Mutating a minibinder against RuvC

The target is the bacterial crossover junction endodeoxyribonuclease RuvC.

Target sequence: MLILGIDPGTATTGYGLVRLNGKGNEVVTWGLIETAKEGLKENRLDFIYEETSKLILKHKPDIFVIERIFFSTNAKTVIAVGQAQGVLLLAASKAGVEVAEYAPGTIKKMITGSGRANKKEVQKHIRKILGNRVRSEMHKKTHFDNAADALAIALTHAFKITENNQTQIVKK

Starting minibinder sequence: EEPFRISDERFRLVIDALKRGEGIFRIDEHGNVNALARSPDGKIYFFTFRASASMRRQLEAAARAQ

Backbone model:
Amino acid sequence: MLILGIDPGTATTGYGLVRLNGKGNEVVTWGLIETAKEGLKENRLDFIYEETSKLILKHKPDIFVIERIFFSTNAKTVIAVGQAQGVLLLAASKAGVEVAEYAPGTIKKMITGSGRANKKEVQKHIRKILGNRVRSEMHKKTHFDNAADALAIALTHAFKITENNQTQIVKK
Amino acid sequence: EEPFRISDERFRLVIDALKRGEGIFRIDEHGNVNALARSPDGKIYFFTFRASASMRRQLEAAARAQ
């Protein structure tokens, strides 16, 4: 099973691809979809759609995973993220890829195991594992954070499937 | 077979990665572990398993060693 996690931002969209199987569970790849800041919003959304569609075609994921929007803090960012998420969901639907969604709190708990850990701690640890000092594609800390968040989303689904499968086996 | 088992080889991979500061884990109140570990070959693996009390002590000690 190949799981694609995507985390839209204002200027960059992070993605992470993980493989879940009985012989090896591995992080396959990760990266960014970067948009030009100078262009019209509809052109940036069109670019996100096209690049996401290419990513789905290239990797052929079994499932597409997103983070549920949370309205607690920044209304301008939430609207922009919501528009980008709508485009991502359309790309997945057009490609016939199943979609899963997780709340931010679920992602944090699944990755850290503690309600006391913050998102920055999760990002820091994931970046360390990704080898942030040897990354050839990313030079900005914010860009690494988007990729780390996307991987956290993908890993959350992988862990959730593993837990649910174990529960269903016990039932039978 | 136990649904939450990990091989000794894979557990050692997690322990060694934690000692290098190249791993993370989460453990819940029931001993269920989700772990992420970078191996020396640069590949990144993840595991779900049930930890015994001995395994829990090893995980925690390895994380402190960094």
């Amino acid at each position: 099973m190949l799981i694609l996690g995507i985390d839209p931002g204002t200027a960059t969209t992070g993605y992470g691809l993980v493989r879940l199987n009985g012989k090896g569970n591995e992080v396959v790849t990760w990266g960014l979809i970067e948009t030009a800041k100078e262009g019209l919003k509809e052109n940036r959304l069109d670019f996100i759609y096209e690049e996401t569609s290419k990513l789905i075609l290239k990797h052929k994921p079994d499932i597409f995973v997103i983070e549920r929007i949370f309205f607690s803090t920044n209304a301008k960012t939430v609207i922009a993220v919501g528009q980008a998420q709508g485009v991502l969901l359309l790309a997945a639907s057009k490609a016939g890829v199943e979609v899963a969604e997780y709340a931010p709190g679920t992602i944090k708990k699944m990755i850290t195991g503690s309600g006391r850990a913050n998102k920055k701690e999760v990002q820091k640890h994931i970046r360390k594992i990704l080898g942030n000092r040897v990354r050839s594609e990313m030079h900005k800390k914010t860009h690494f954070d988007n990729a780390a968040d996307a991987l956290a989303i993908a890993l959350t689904h992988a862990f959730k499937i593993t837990e649910n499968n174990q529960t269903q086996i016990v039932k039978k | 077979e136990e649904p939450f088992r990990i091989s000794d080889e894979r557990f050692r991979l997690v322990i060694d990665a934690l000692k290098r500061g190249e791993g993370i884990f989460r453990i819940d109140e029931h001993g269920n572990v989700n772990a992420l570990a970078r191996s020396p070959d640069g590949k990144i693996y993840f595991f779900t398993f049930r930890a015994s009390a001995s395994m829990r002590r090893q995980l925690e000690a390895a994380a402190r060693a960094q």

All structures and changes in binding here come from a computer model's assessment of each variant's interface, and none is measured.

Trial 1. The reference is the best binder so far, initially the starting design. What happens when its P changes to H at position 3 and I to V at position 44?

Prediction: The pair is computed to be unfavorable and is dropped. In a binder loop, P3 lies against target Q166 and hydrogen-bonds to it through the backbone, whereas H3 finds no steady partner. On the binder's second strand, V44 keeps the backbone pairing with target V27 and touches I129, but the shorter side chain loses L130. Either loss could matter.

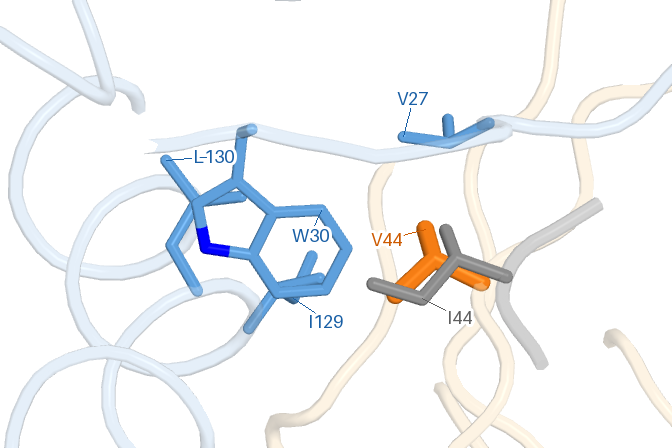
I to V at position 44 near target V27, I129 and L130, with the old side chain gray, the new one orange and target residues blue. These views use one predicted model apiece and draw its polar contacts as dashes; only those that persist from model to model count as bonds in the text.

Trial 2. How does the binder fare with I to V at position 24 and F to H at position 46?

Prediction: These mutations are computed to be strongly unfavorable, and the model cannot place the variant reliably. In the reference, loop residue I24 rests on target H125 and I129. F46, on the second strand, pairs with the backbone of target N25 and nestles among V18, L20, L155, A158 and F159. Polar histidine may suit that greasy pocket poorly, though its effect is not isolated.

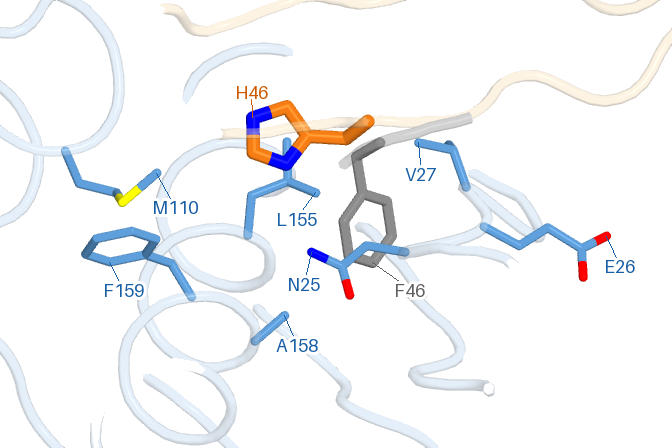
F to H at position 46, with target N25, L155, A158 and F159.

Trial 3. What follows from Y to N at position 45 and F to R at position 46?

Prediction: The result is computed to be unfavorable, with no dependable binding arrangement. Binder Y45 normally leans on target E26, beside the F46 pocket. The variant removes two neighboring aromatic rings from the strand and offers a charge to a largely nonpolar site, a plausible source of trouble.

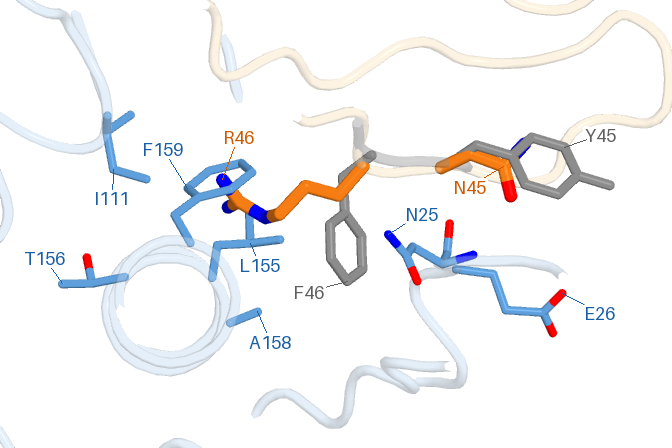
F to R at position 46 and Y to N at position 45, laid onto the earlier design's pose near target E26, L155 and F159.

Trial 4. What about R to Q at position 26 with F to A at position 46?

Prediction: This combination is computed to be highly unfavorable, and its placement is uncertain. Binder loop residue R26 lies along target M110 to G113, hydrogen-bonds to the M110 backbone and forms a salt bridge with E163. Glutamine lacks the charge for that bridge, while alanine would leave the F46 pocket mostly empty.

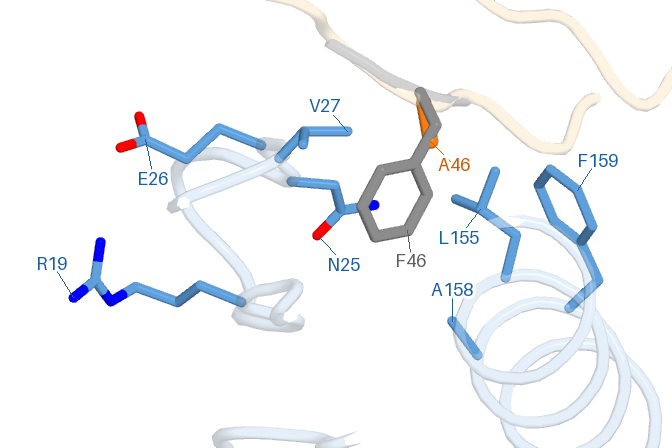
F to A at position 46, laid onto the earlier design's pose near target L155, A158 and F159.

Trial 5. What is the effect of R to E at position 10 and G to V at position 23?

Prediction: The pair is computed to be unfavorable, leaving no trustworthy model of the complex. R10, in the binder's first helix, donates a hydrogen bond to the backbone of target K23, which glutamate cannot do. Binder G23 only grazes target I129, but valine might strain a loop that relies on glycine's flexibility.

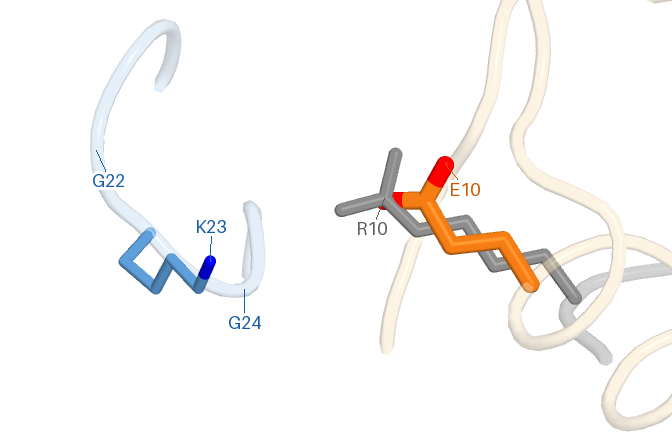
R to E at position 10, with target G22, K23 and G24.

Trial 6. How does F to I at position 47 perform alone?

Prediction: It is computed to be strongly unfavorable, and no clear docking emerges. Binder F47, on the second strand, hardly reaches target F159, so contacts do not explain the result. Its ring may instead support the binder's own fold.

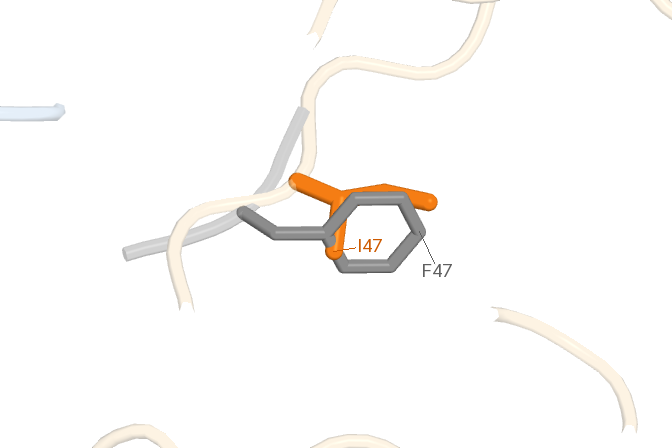
F to I at position 47, with no target residue close enough to be drawn.

Trial 7. What comes of R to Y at position 26 and R to L at position 38?

Prediction: Together they are computed to be very unfavorable, with the binder's position unresolved. R38, on the binder's first strand, lies against target I129 and hydrogen-bonds to its backbone. Leucine cannot supply that side-chain bond, and tyrosine cannot reproduce the salt bridge from R26 to target E163. The two effects cannot be separated.

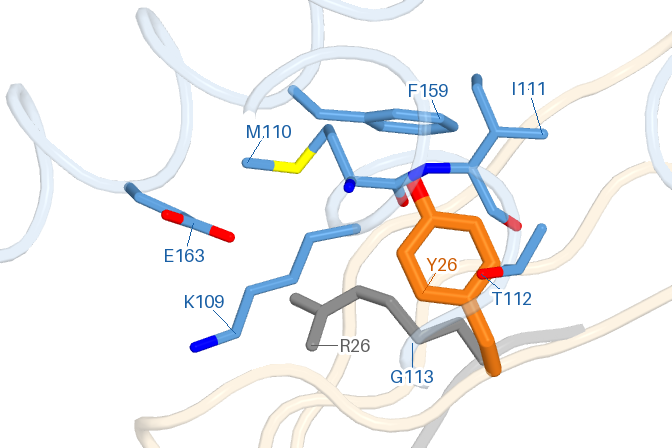
R to Y at position 26, laid onto the earlier design's pose near target M110, T112 and E163.

Trial 8. What does L to I at position 36 do?

Prediction: This mutation is computed to be favorable and enters the reference. On the binder's first strand, I36 keeps leucine's contacts with target I129 and L155 and adds F159. Isoleucine branches close to the backbone, which suits strands and may fit this nonpolar patch better. Meanwhile, binder R26 shifts its hydrogen bond from the backbone of target M110 to that of K109 and leaves I111.

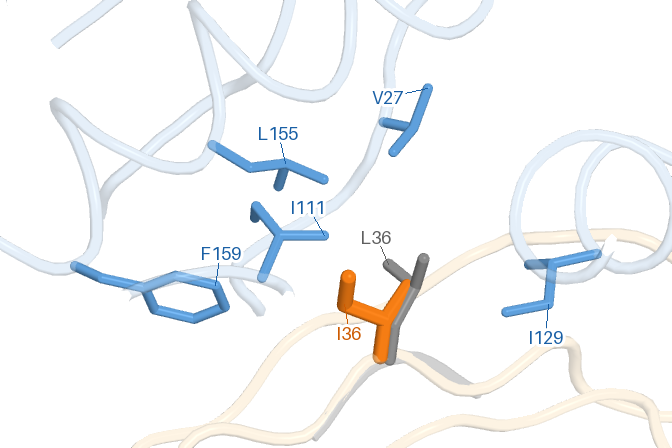
L to I at position 36, with target I129, L155 and F159.

Trial 9. How does the reference respond to R to L at position 20 and R to E at position 26?

Prediction: The change is computed to be strongly unfavorable, and the modelled complex is unreliable. Binder R20, in the first helix, has no lasting target contact, while R26 touches target K109 and T112. Glutamate would give up the bond to the K109 backbone and bring a negative charge to the region near target E163. An indirect effect at position 20 is also possible.

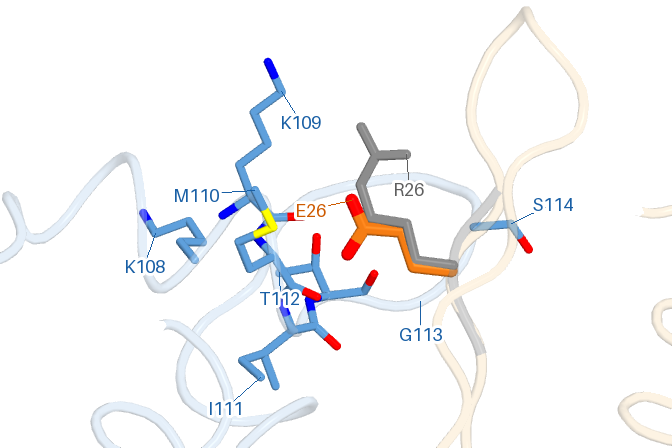
R to E at position 26, laid onto the earlier design's pose near target K109, T112 and G113.

Trial 10. With I36 in place, what happens with I to V at position 24 and F to H at position 46?

Prediction: The pair is again computed to be highly unfavorable, without a credible placement. Binder I24 still meets target H125 and I129 in the reference, and F46 still fills its pocket. The gain at position 36 apparently cannot offset disturbing these sites together.

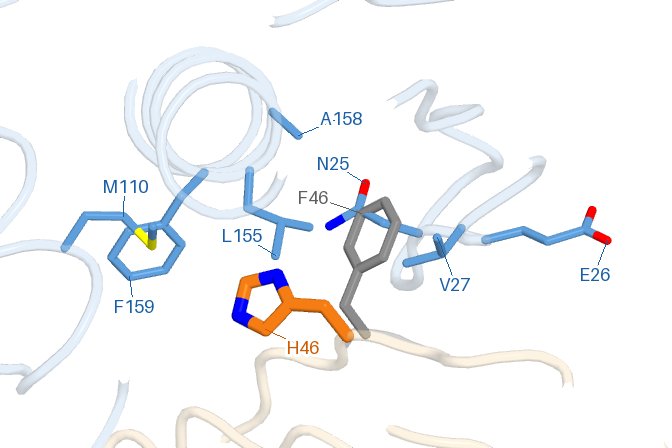
F to H at position 46, beside target N25, L155, A158 and F159.

Trial 11. What results from N to R at position 32 and K to R at position 43?

Prediction: These mutations are computed to be favorable, and both join the reference. Neither original residue holds a steady target contact. R43, on the binder's second strand, now forms a salt bridge with target E26, while R32, on the first, brushes E163 and T167. Arginine's reach toward acidic residues probably helps, though neither mutation is tested alone.

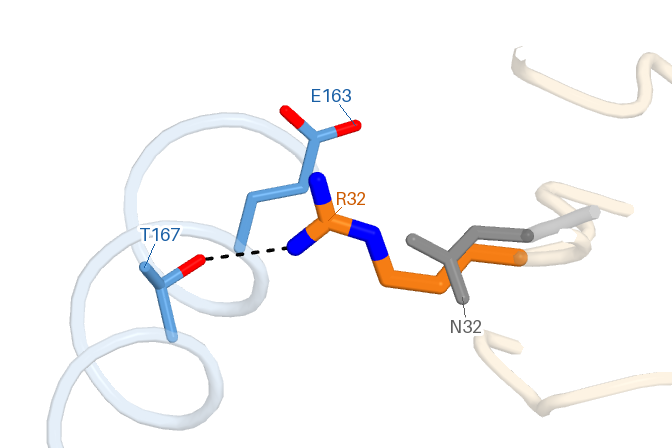
N to R at position 32, with target E163 and T167.

Trial 12. What about R to Y at position 43 and I to N at position 44?

Prediction: This variant is computed to be strongly unfavorable and cannot be positioned with confidence. Tyrosine removes the charge that pairs with target E26. Asparagine puts a polar group where binder I44 meets target V27, I129 and L130. As with valine in trial 1, poorer coverage of that nonpolar patch may contribute.

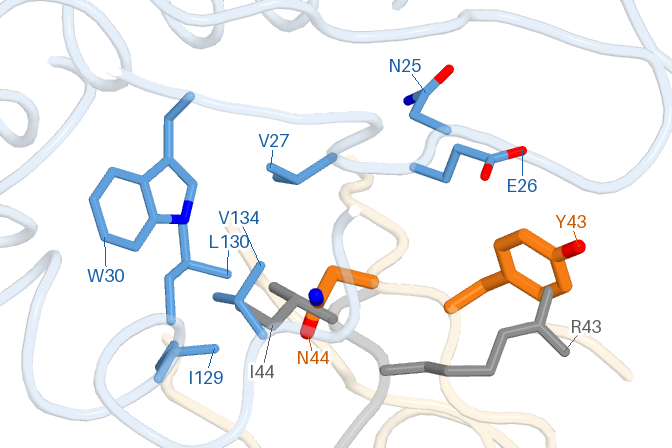
I to N at position 44 and R to Y at position 43, with target E26, V27, I129 and L130.

Trial 13. How do R to A at position 26 and N to T at position 34 fare?

Prediction: They are computed to be unfavorable. Binder R26 by now touches only target G113, and A26 touches T112 instead. On the first strand, T34 stays against target F159 but trades the hydrogen bond from N34 to target E163 for one to the M110 backbone. Binder I36 also loses F159. These modest shifts do not single out a cause.

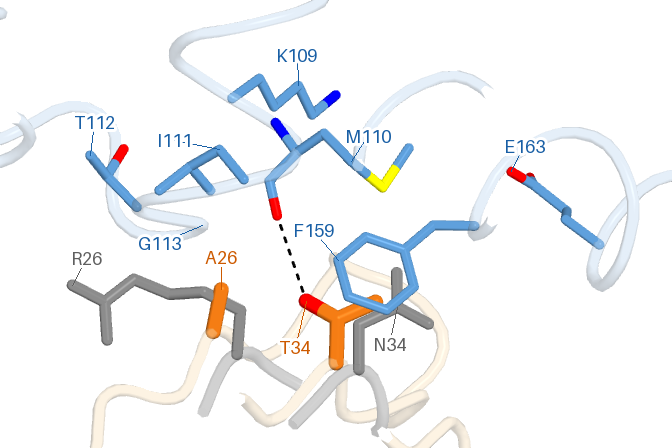
R to A at position 26 and N to T at position 34, with target M110, T112, F159 and E163.

Trial 14. What is the effect of F to L at position 4 and I to M at position 36?

Prediction: The pair is computed to be very unfavorable. Binder loop residue F4 covers target Q166 and V170, while L4 reaches only Q166. M36 keeps target I129 but loses L155 and F159, suggesting that a flexible, unbranched chain fits here less well than isoleucine. A new contact between binder R26 and target I111 does not compensate.

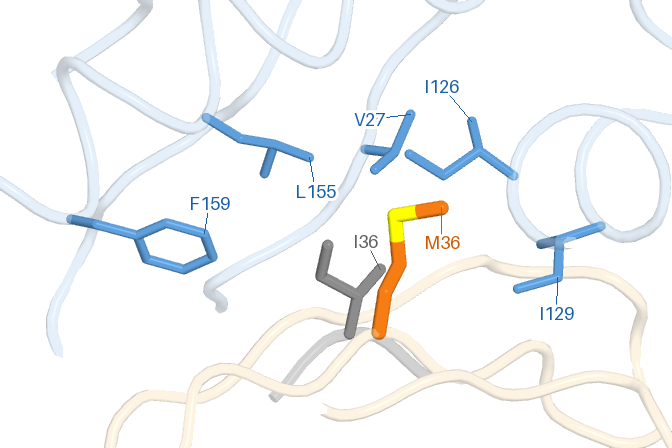
I to M at position 36, with target I129, L155 and F159.

Trial 15. What follows from F to S at position 4 and R to W at position 38?

Prediction: The outcome is computed to be strongly unfavorable. Small, polar S4 loses target V170 and scarcely meets Q166. W38 retains target I129 and adds R133, but binder I36 loses I129, and I44 loses both I129 and L130. The bulky ring may push the binder's strands off this patch, although the loss of F4 could matter too.

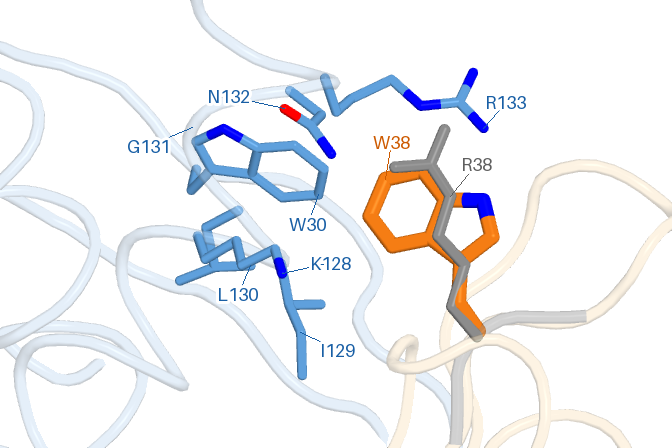
R to W at position 38, with target I129, L130 and R133.

Trial 16. How does the binder do with F to Y at position 46 and T to L at position 48?

Prediction: This combination is computed to be highly unfavorable, and its binding arrangement is in doubt. Tyrosine adds a hydroxyl that the nonpolar F46 pocket may not accommodate. Further along the strand, T48 rests on target T162, where leucine would present a different shape. Either mutation could be responsible.

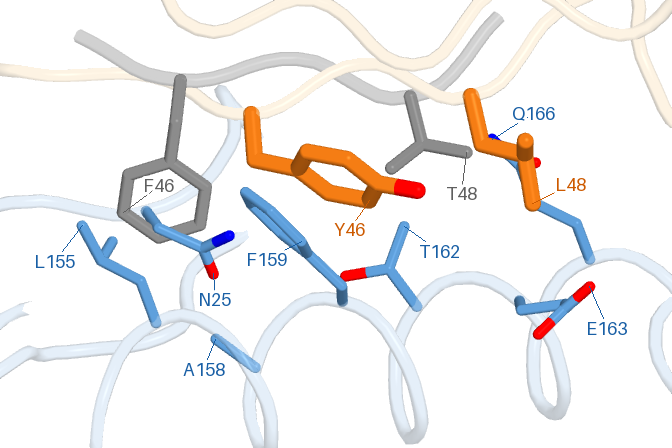
F to Y at position 46 and T to L at position 48, with target L155, F159 and T162.

Trial 17. What comes of R to P at position 26 and T to M at position 48?

Prediction: The pair is computed to be favorable and is carried into the reference. P26 lies against target I111 and T112 instead of G113, and may stiffen its loop. The longer M48 keeps target T162 and reaches F159 and E163. Binder R32 gains a salt bridge with E163, while N34 loses its bond to that residue and I36 loses F159. Arginine is thus dispensable at position 26 in this setting, but the credit cannot be divided.

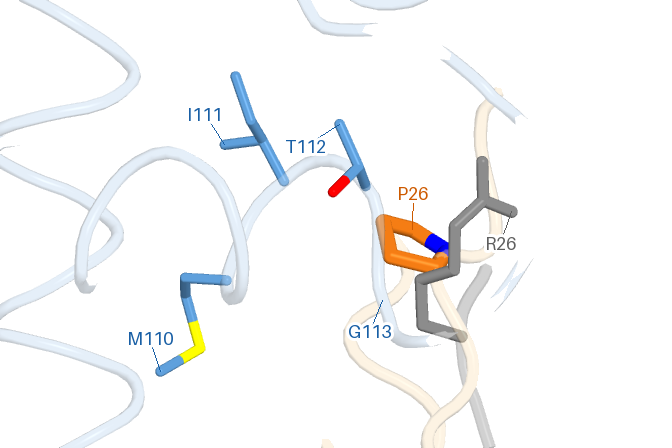
R to P at position 26, with target M110, I111, T112 and G113.

Trial 18. What happens with E to R at position 22 and I to V at position 24?

Prediction: These loop mutations are computed to be favorable, and the reference takes both. Binder E22 only skims target I129, and R22 lightly touches K128, I129 and G131. V24 keeps target H125 and exchanges I126 for K128 and I129, while binder F46 gains another hydrogen bond to target N25. The loop may settle better against this helix. Since valine is tolerated here, histidine at position 46 is the likelier problem in trials 2 and 10.

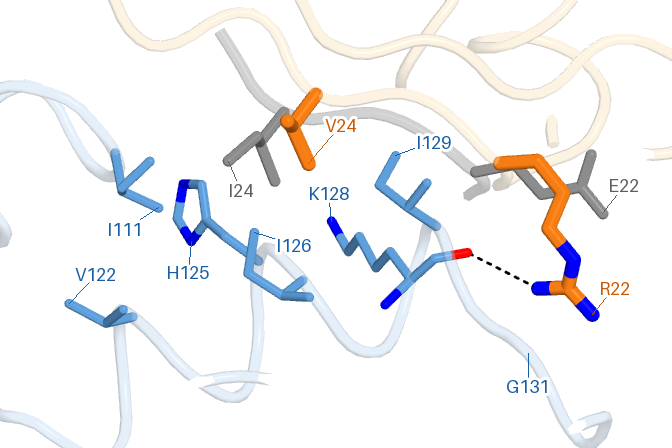
I to V at position 24 and E to R at position 22, with target H125, K128 and I129.

Trial 19. What is the effect of N to D at position 34 and F to I at position 46?

Prediction: The variant is computed to be strongly unfavorable, with no reliable placement, and is dropped. Binder N34 touches target F159 and hydrogen-bonds to the M110 backbone. Aspartate lacks its side-chain donor and would put a negative charge near target E163. Isoleucine is nonpolar but may not fill the F46 pocket as a flat ring does.

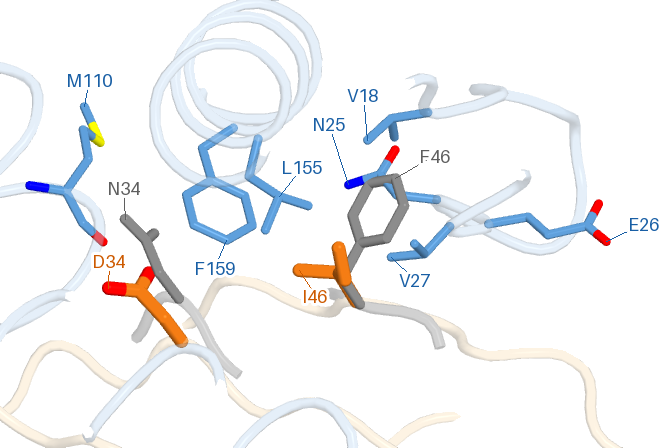
F to I at position 46 and N to D at position 34, with target M110, L155 and F159.

The best design overall comes from trial 18. It carries R22, V24, P26, R32, I36, R43 and M48, and is computed to be far more favorable than the start, with a confidently modelled interface.

Final sequence: EEPFRISDERFRLVIDALKRGRGVFPIDEHGRVNAIARSPDGRIYFFMFRASASMRRQLEAAARAQ

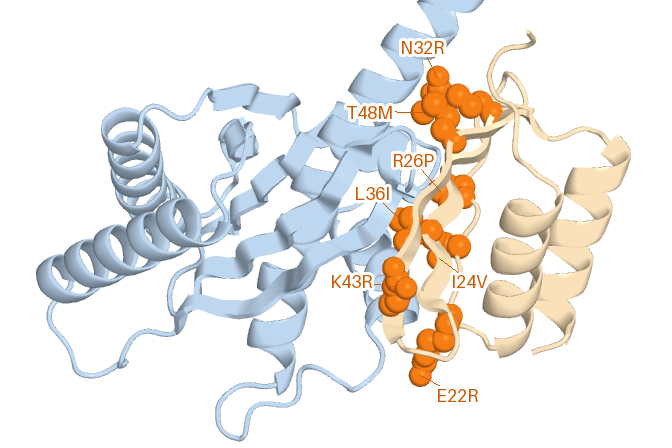
The whole final complex, with the target pale blue, the binder pale orange and side chains that differ from the start as orange spheres.

Against RuvC, the predictions favor a binder strand that pairs with the backbone of target N25 and V27, with phenylalanine at position 46 filling the pocket around target V18, L20, L155, A158 and F159. Every replacement of F46 is computed to be unfavorable, though each comes with a second mutation. Isoleucines at binder positions 36 and 44 suit the nonpolar patch around target I129. The clearest single-mutation results support I36 and keeping F47, despite the latter's minimal target contact.

Around this core, the predictions favor arginines at binder positions 32 and 43 facing target E163 and E26, and hydrogen-bond donors at 10, 34 and 38 facing the target backbone. They also favor compact V24 and P26 near target H125 and I111, a long nonpolar M48 over T162, and P3 and F4 against Q166. This advice rests on paired mutations and is less certain. The changes to avoid appear to be a polar or reshaped side chain at position 46, a smaller one at 4 or 44, methionine at 36, a bulky ring at 38, and negative charge at 10, 26 or 34.